# Minibinder variants against 3-phenylpropionate/cinnamic acid dioxygenase subunit beta

The target was the beta subunit of 3-phenylpropionate/cinnamic acid dioxygenase from Bacillales.

Target sequence: MSIKKHSEVPLDIKDQIINLLYQEAHYLDNHMYKEWIELLAEDVTYKMPLRETVEGVNINNISSDSAYFEETKASLRTRVNRLYTKSAWVENPATRQRHFISNVFIHQGEKKDEYNVRSYFLFKRSRGSTTDIEEMFGERHDVITKMEGEWRIISRMIIPDQTVMTTMNMSMFL

Starting binder: MSDRELFRRLRATDDEDEVREILREFFSERGYSDDVRINEFEQLDGDGPSDSRMYIDFRVRDPNGKEQHKYLYIRKR

Computed backbone of the complex, before any changes:
């Protein structure tokens, strides 16, 4: 496997992309979901592939036919809107969450101003009335591009290291 | 039942009662209660002529008795 593009990305571009990922985490952690949505390109693809389709083999070519979910900007916007209509978020802000983003590896993409970005994530959330901790961790494979002076995420593939069906829920944005 | 088999069975039906039973079976095997409540079940058009989606918004009760709010957004075709 070639790693040729990692050393070709300027340091200032790497810094800008890392700051985008931190800004995204800041938005999500502070329940600024409408601001978060605007970091996504209008034609974004946002999916979580089924882990078992690649069991025993590390394949980068994961089919969209094998995904836990496959969302668009429209469907993500709908999911966000549902949070605002559920009064638990507006009337009871006892839930606290953190997105820790690390191990960021950036390659030049196929187009100018387009970059392939891998990162690790650790999501944790607590409810103020209990000791329970919600957790999900894994890695993300993003395609990020600069559009009209602004960085946008045009593709995100989320590869969790946990069982999805028993850990993922409606209010988790990764 | 595996995650892949779950999705195969869900894609093969558009009947809410069948979806509820499939989900009940899947989660019961993992220690959840038999109480599965579907809040919303929609058939949706996607971005193209062959792109159809299924949205399932549902609640389950985990082994500690806590209600969990789950969703699935499945490509049917």
């Amino acid at each position: 496997m070639s790693i040729k593009k990692h050393s070709e990305v300027p340091l200032d571009i790497k810094d800008q992309i890392i700051n985008l990922l931190y800004q995204e985490a800041h938005y999500l952690d502070n329940h600024m979901y409408k601001e978060w949505i605007e970091l996504l390109a209008e034609d974004v693809t946002y999916k979580m592939p089924l882990r078992e389709t690649v069991e025993g083999v590390n394949i980068n070519n994961i089919s969209s036919d094998s995904a836990y979910f496959e969302e668009t900007k429209a469907s993500l916007r709908t999911r966000v809107n549902r949070l605002y209509t559920k009064s638990a978020w507006v009337e009871n802000p006892a839930t606290r969450q953190r997105h820790f983003i690390s191990n960021v590896f950036i390659h030049q993409g196929e187009k100018k101003d387009e970059y392939n970005v891998r990162s690790y994530f650790l999501f944790k959330r607590s409810r103020g009335s209990t000791t329970d901790i919600e957790e999900m961790f894994g890695e993300r494979h993003d395609v990020i591009t600069k559009m009209e002076g602004e960085w946008r995420i045009i593709s995100r593939m989320i590869i969790p290291d946990q069982t999805v069906m028993t850990t993922m829920n409606m209010s988790m944005f990764l | 039942m595996s995650d892949r088999e779950l999705f195969r069975r869900l894609r093969a039906t558009d009947d809410e009662d069948e979806v509820r039973e499939i989900l009940r079976e899947f989660f019961s095997e993992r220690g959840y209660s038999d109480d599965v409540r579907i809040n919303e079940f929609e058939q949706l058009d996607g971005d193209g002529p062959s792109d159809s989606r299924m949205y399932i918004d549902f609640r389950v009760r985990d082994p500690n008795g806590k209600e969990q709010h789950k969703y699935l957004y499945i490509r049917k075709r």

All structures and effects on binding described here were predicted by computer, and none was measured in a laboratory.

1. D3N replaced an aspartate in the binder's first helix that hydrogen-bonded to target Y68 and lay against it. Predicted affinity for the target worsened. The mutant could not be placed reliably on the target. Asparagine is similar in size but neutral, so the charged carboxylate was probably the better hydrogen-bond acceptor for the tyrosine.

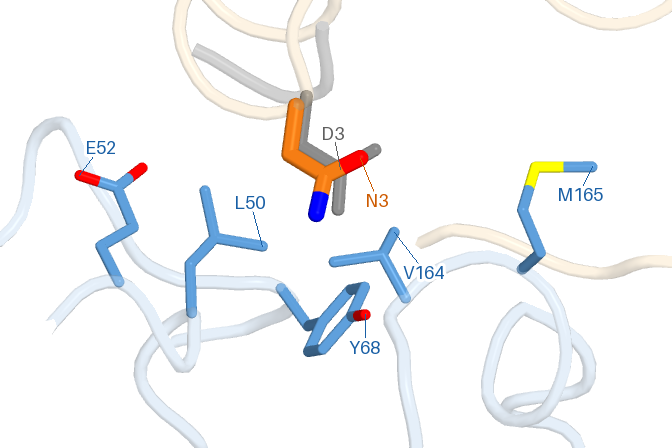
D3N, with the old side chain in gray, the new one in orange and target residues, including Y68 and M165, in blue. In every panel, a dashed line is a polar contact in that particular model; the discussion ignores those that don't recur across predictions.

2. D3I+F7N changed two first-helix residues that both rested against target Y68. The pair probably left the binder holding less tightly, according to the prediction. No dependable binding position emerged. Isoleucine's side chain cannot hydrogen-bond and asparagine offers little nonpolar surface, so either could have been responsible.

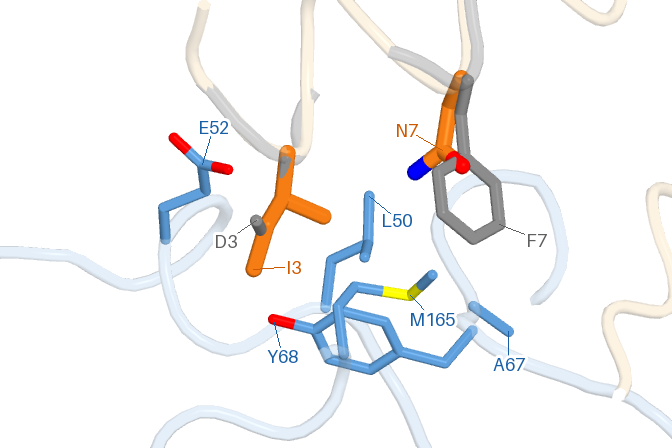
D3I+F7N laid onto the earlier pose, near target A67, Y68 and M165.

3. Y55E replaced a second-strand tyrosine that lay along target R82 and hydrogen-bonded to it. The predicted call was little change in binding, and the starting design remained the running best. E55 formed salt bridges with target R82 and K86, but the binder shifted, separating its E40 from target R82 and its H69 from target M170. Gains and losses may have cancelled out.

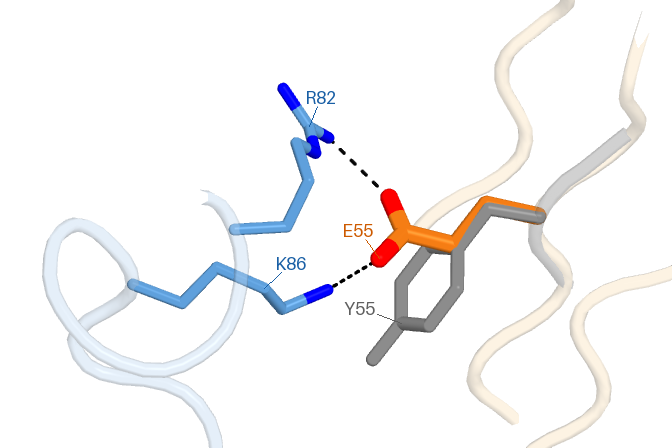
Y55E beside target R82 and K86, with the old binder laid onto the new pose.

4. F7W+K70V enlarged the ring touching target Y68 and removed a third-strand lysine that hydrogen-bonded to the target backbone at M165, T166 and M168. Together they pushed predicted binding downward. The modelled complex was too uncertain to read. Tryptophan may have been too bulky, or the loss of lysine's hydrogen bonds may have mattered.

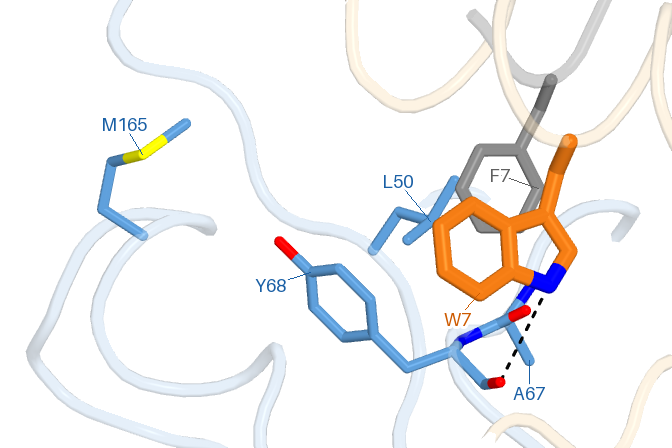
F7W near target L50, A67, Y68 and M165.

5. D3R+R30A reversed the charge beside target Y68 and shortened a second-helix arginine that only grazed target T166. Computed affinity worsened greatly. The binder had no clear placement. The first mutant makes the loss of D3 the likelier cause, although R30A was not tested alone.

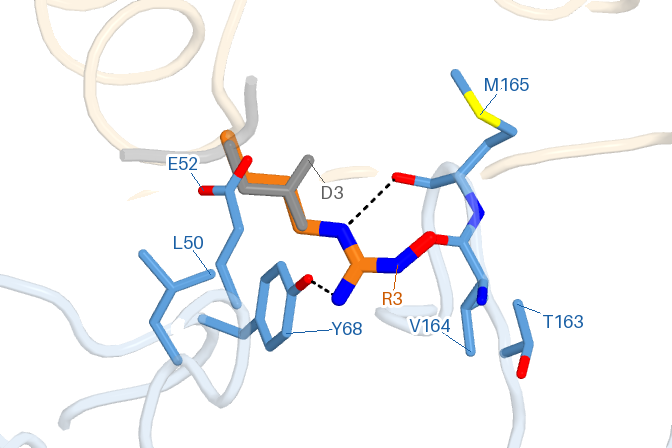
D3R near target E52, Y68 and M165.

6. D3I+R75Y removed the aspartate bonded to target Y68 and a third-strand arginine that formed a salt bridge with target E70. The mutant was expected to bind far less tightly. Its position on the target was unresolved, plausibly because two separate polar anchors had gone at once.

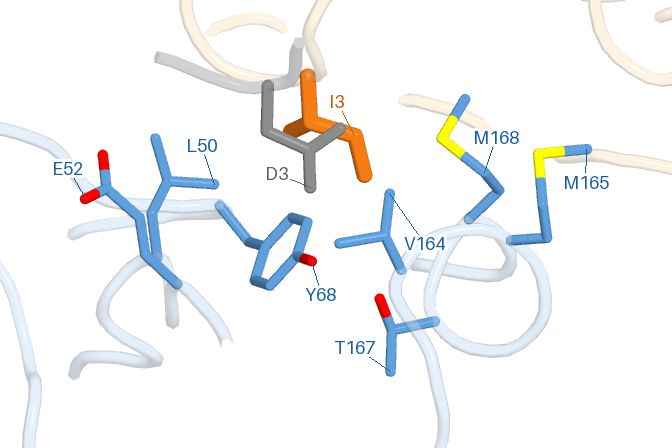
D3I near target L50, Y68 and M165.

7. R53M replaced a second-strand arginine that hydrogen-bonded to the backbone of target E70. The prediction was enhanced binding, and this mutant became the running best. M53 nestled against target S75, T78 and R79, and the binder shifted, bringing its L44 onto target R82 while its E40 lost that partner. A flexible, uncharged side chain probably suited this helix face better than a positive charge near target R79.

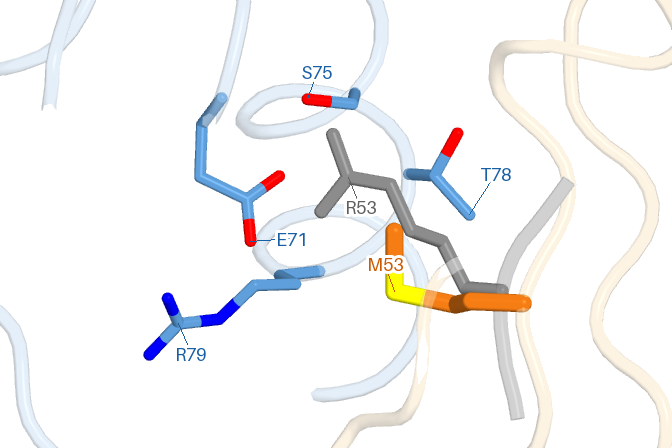
R53M among target E71, S75, T78 and R79, with the old binder laid onto the new pose.

8. E42I+K66R changed two strand residues that formed salt bridges in the running best, E42 with target R82 and K66 with target D132. The pair moved modelled binding downward. R66 kept its bridge, whereas I42 scarcely reached target R82. Losing that charge pair was the likely cost, even though binder E40 picked up a bridge to the same arginine.

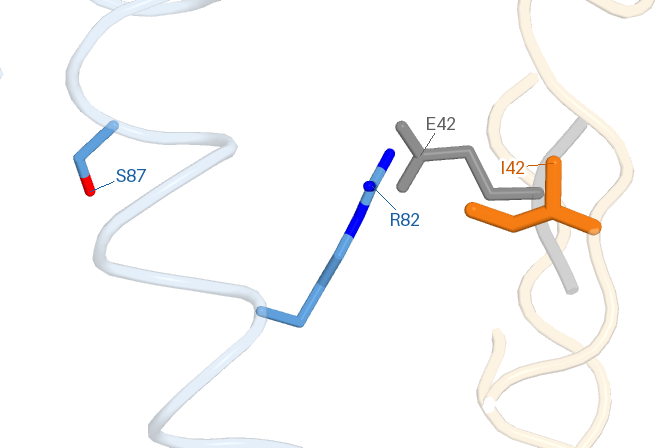
E42I near target R82 and S87.

9. A12G+D51P altered a first-helix alanine with no lasting target contact and a loop aspartate that hydrogen-bonded to target T72, touched A74 and made a backbone hydrogen bond to T78. Predicted affinity fell steeply. Neither new residue held a contact, and binder M53 came away from target R79. Proline, which restricts the backbone and lacks an amide hydrogen, probably disrupted the loop, though glycine could also have loosened the helix.

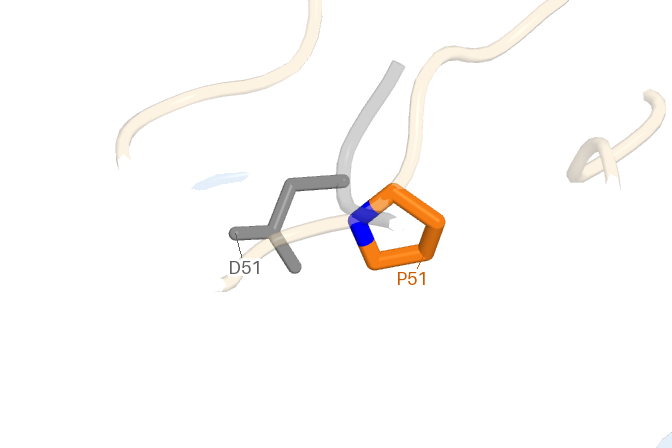
D51P with the old binder laid onto the new pose and no target residue close enough to draw.

10. F27T+E42Y replaced a second-helix phenylalanine that brushed target M165 and T166, along with the glutamate paired with target R82. The substitutions were predicted to leave the binder much more weakly attached. No trustworthy arrangement was found. Tyrosine cannot supply the salt bridge, and threonine may have left a gap in the binder's own core.

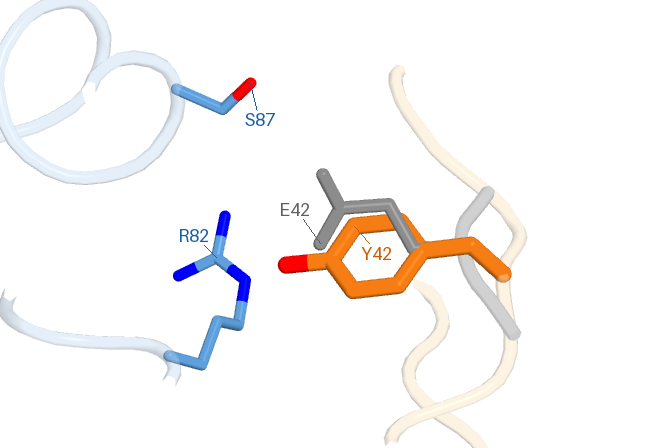
E42Y laid onto the earlier pose, near target R82 and S87.

11. D3K+D57H changed the aspartate that contacted target Y68 and M165, plus a second-strand aspartate lying close to the similarly charged target E91. The computed call was sharply reduced binding. The new contacts could not be assigned. Any relief of repulsion at binder position 57 was probably outweighed by the loss of D3.

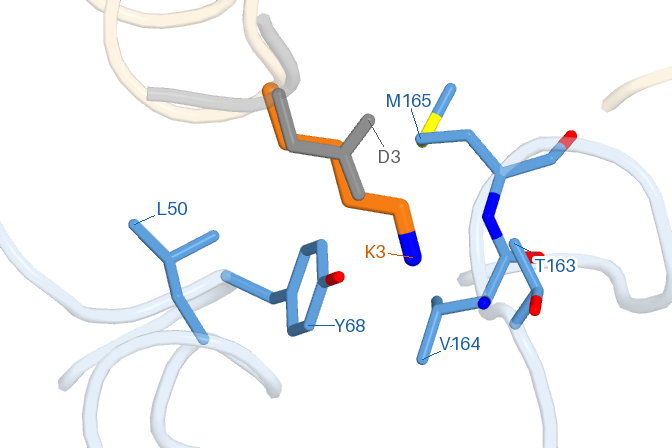
D3K laid onto the earlier pose, near target Y68 and M165.

12. F7E+K70D put acids in place of the ring lying against target Y68 and M165 and the lysine bonded to the backbone of target T166. This drove predicted binding far downward. The binder found no convincing position. A charge is costly to bury against nonpolar groups, and aspartate cannot donate a hydrogen bond to a backbone carbonyl, so both may have contributed.

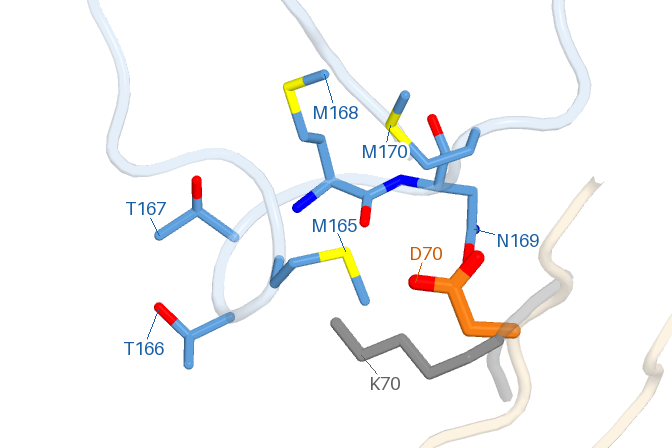
K70D laid onto the earlier pose, beside target M165 through M170.

13. R4V+Y32K replaced a first-helix arginine that touched target L50, paired with E52 and bonded to the D65 backbone, and a loop tyrosine that leaned on target T166 and bonded to its backbone. Modelled affinity worsened. V4 sat against target L50 and S66 without polar bonds, K32 hardly reached target T166, and binder K70 also lost its bond there. The missing polar contacts at either site could explain the decline.

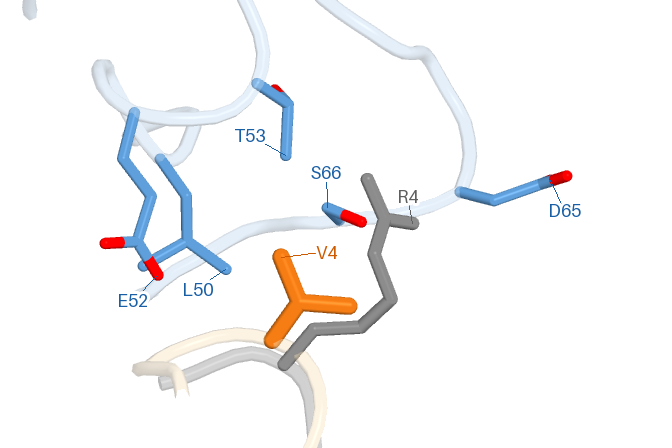
R4V near target L50, E52, D65 and S66.

14. F7M+Y71E changed the phenylalanine against target Y68 and M165 and a third-strand tyrosine that hydrogen-bonded to target R127 and ran alongside target N169 to S171. The mutant was expected to bind far more tightly and became the running best. M7 still touched target Y68, while binder E71 kept the backbone bonds and added a salt bridge to target R127 and a hydrogen bond to S171. The new charge pair is a plausible reason, but neither substitution was tested alone.

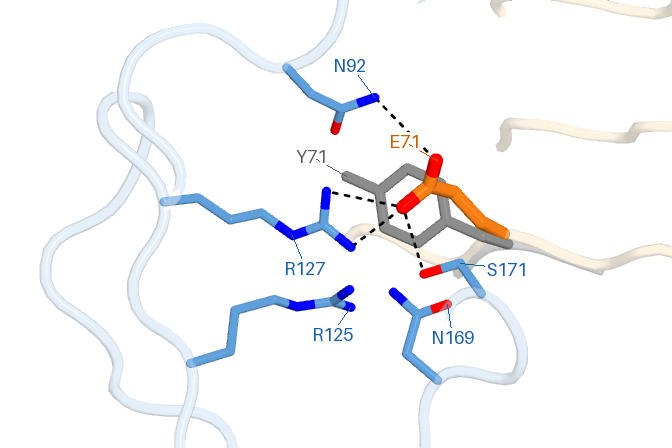
Y71E among target R125, R127, N169 and S171.

15. D45E+D47E lengthened two loop aspartates, of which D45 skimmed target T78 and D47 had no stable contact. The predicted call was stronger binding, and both were carried into the running best. E45 remained marginal, but E47 reached target A74 and formed a salt bridge with target R77. Binder D51 also regained a hydrogen bond to target T72 that the previous mutant had lost. The extra reach at position 47 probably helped, though a share for D45E cannot be excluded.

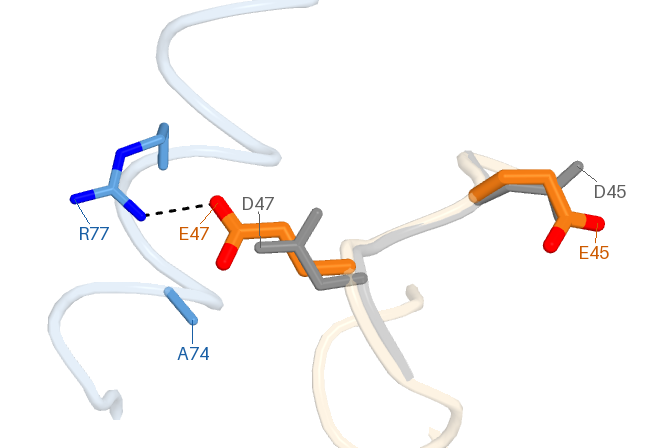
D45E+D47E with target A74 and R77.

16. G46A+R77E changed a loop glycine in faint contact with target T78 and the binder's last residue, which grazed target S64. The pair sent computed binding downward. A46 stayed peripheral and binder E77 made no lasting contact, while binder E47 lost its bridge to target R77 and binder D51 its backbone bond to target T78. The loop may have needed glycine's flexibility, although the charge reversal could also have mattered.

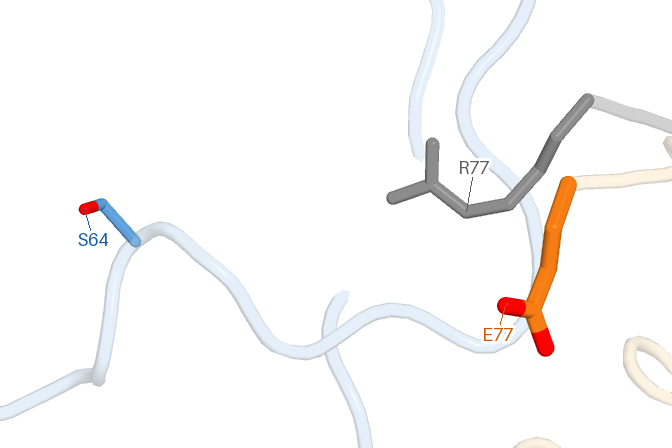
Binder R77E with target S64.

17. L44T+R75G shortened a first-strand leucine lying against target T78 and R82 and removed the arginine that touched target S75 and bonded to the backbone of target E70. Predicted affinity dropped heavily. T44 reached only target T78, G75 had no steady partner, and binder E47 and D51 each lost contacts. The two larger side chains had probably helped seat the binder against the target helix.

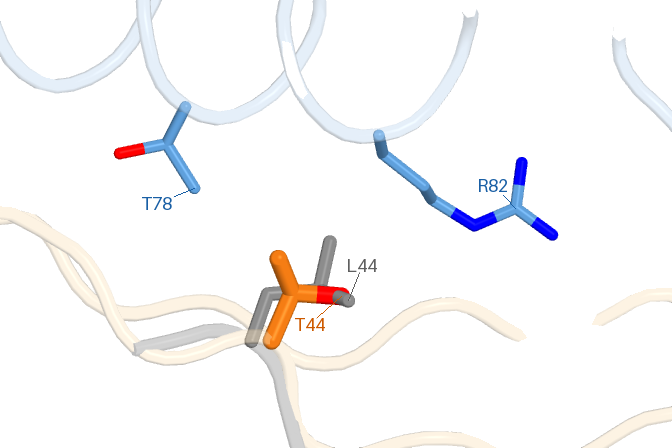
L44T near target T78 and R82.

The best design overall was mutant 15, which carried F7M+D45E+D47E+R53M+Y71E and was predicted to bind far better than the starting design.

Final binder: MSDRELMRRLRATDDEDEVREILREFFSERGYSDDVRINEFEQLEGEGPSDSMMYIDFRVRDPNGKEQHKELYIRKR

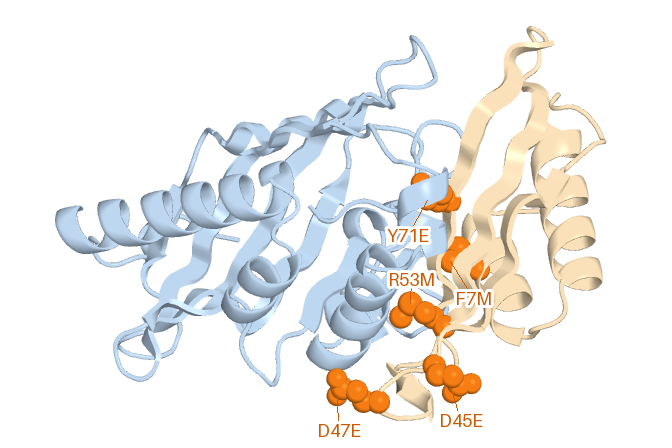
The final complex, with the target in pale blue, the binder in pale orange and side chains that differ from the start as orange spheres.

Around target Y68 and M165, the predictions favored aspartate at binder position 3 and a moderately sized nonpolar residue, methionine or phenylalanine, at 7. Along the target helix from A74 to R82, they favored methionine at binder position 53, leucine at 44, aspartate at 51 and arginine at 75. Glutamates at binder positions 42, 47 and 71 matched target R82, R77 and R127, respectively. The best design also kept binder R4 paired with target E52, and binder Y32 and K70 as donors to the backbone of target T166.

The predictions disfavored every mutant that replaced binder D3, as well as those that stiffened the loop at 46 or 51 or removed the bonding groups at 4, 32, 42, 70 or 75. Of these preferences, only those at positions 3 and 53 rested on single substitutions, and the rest were inferred from pairs.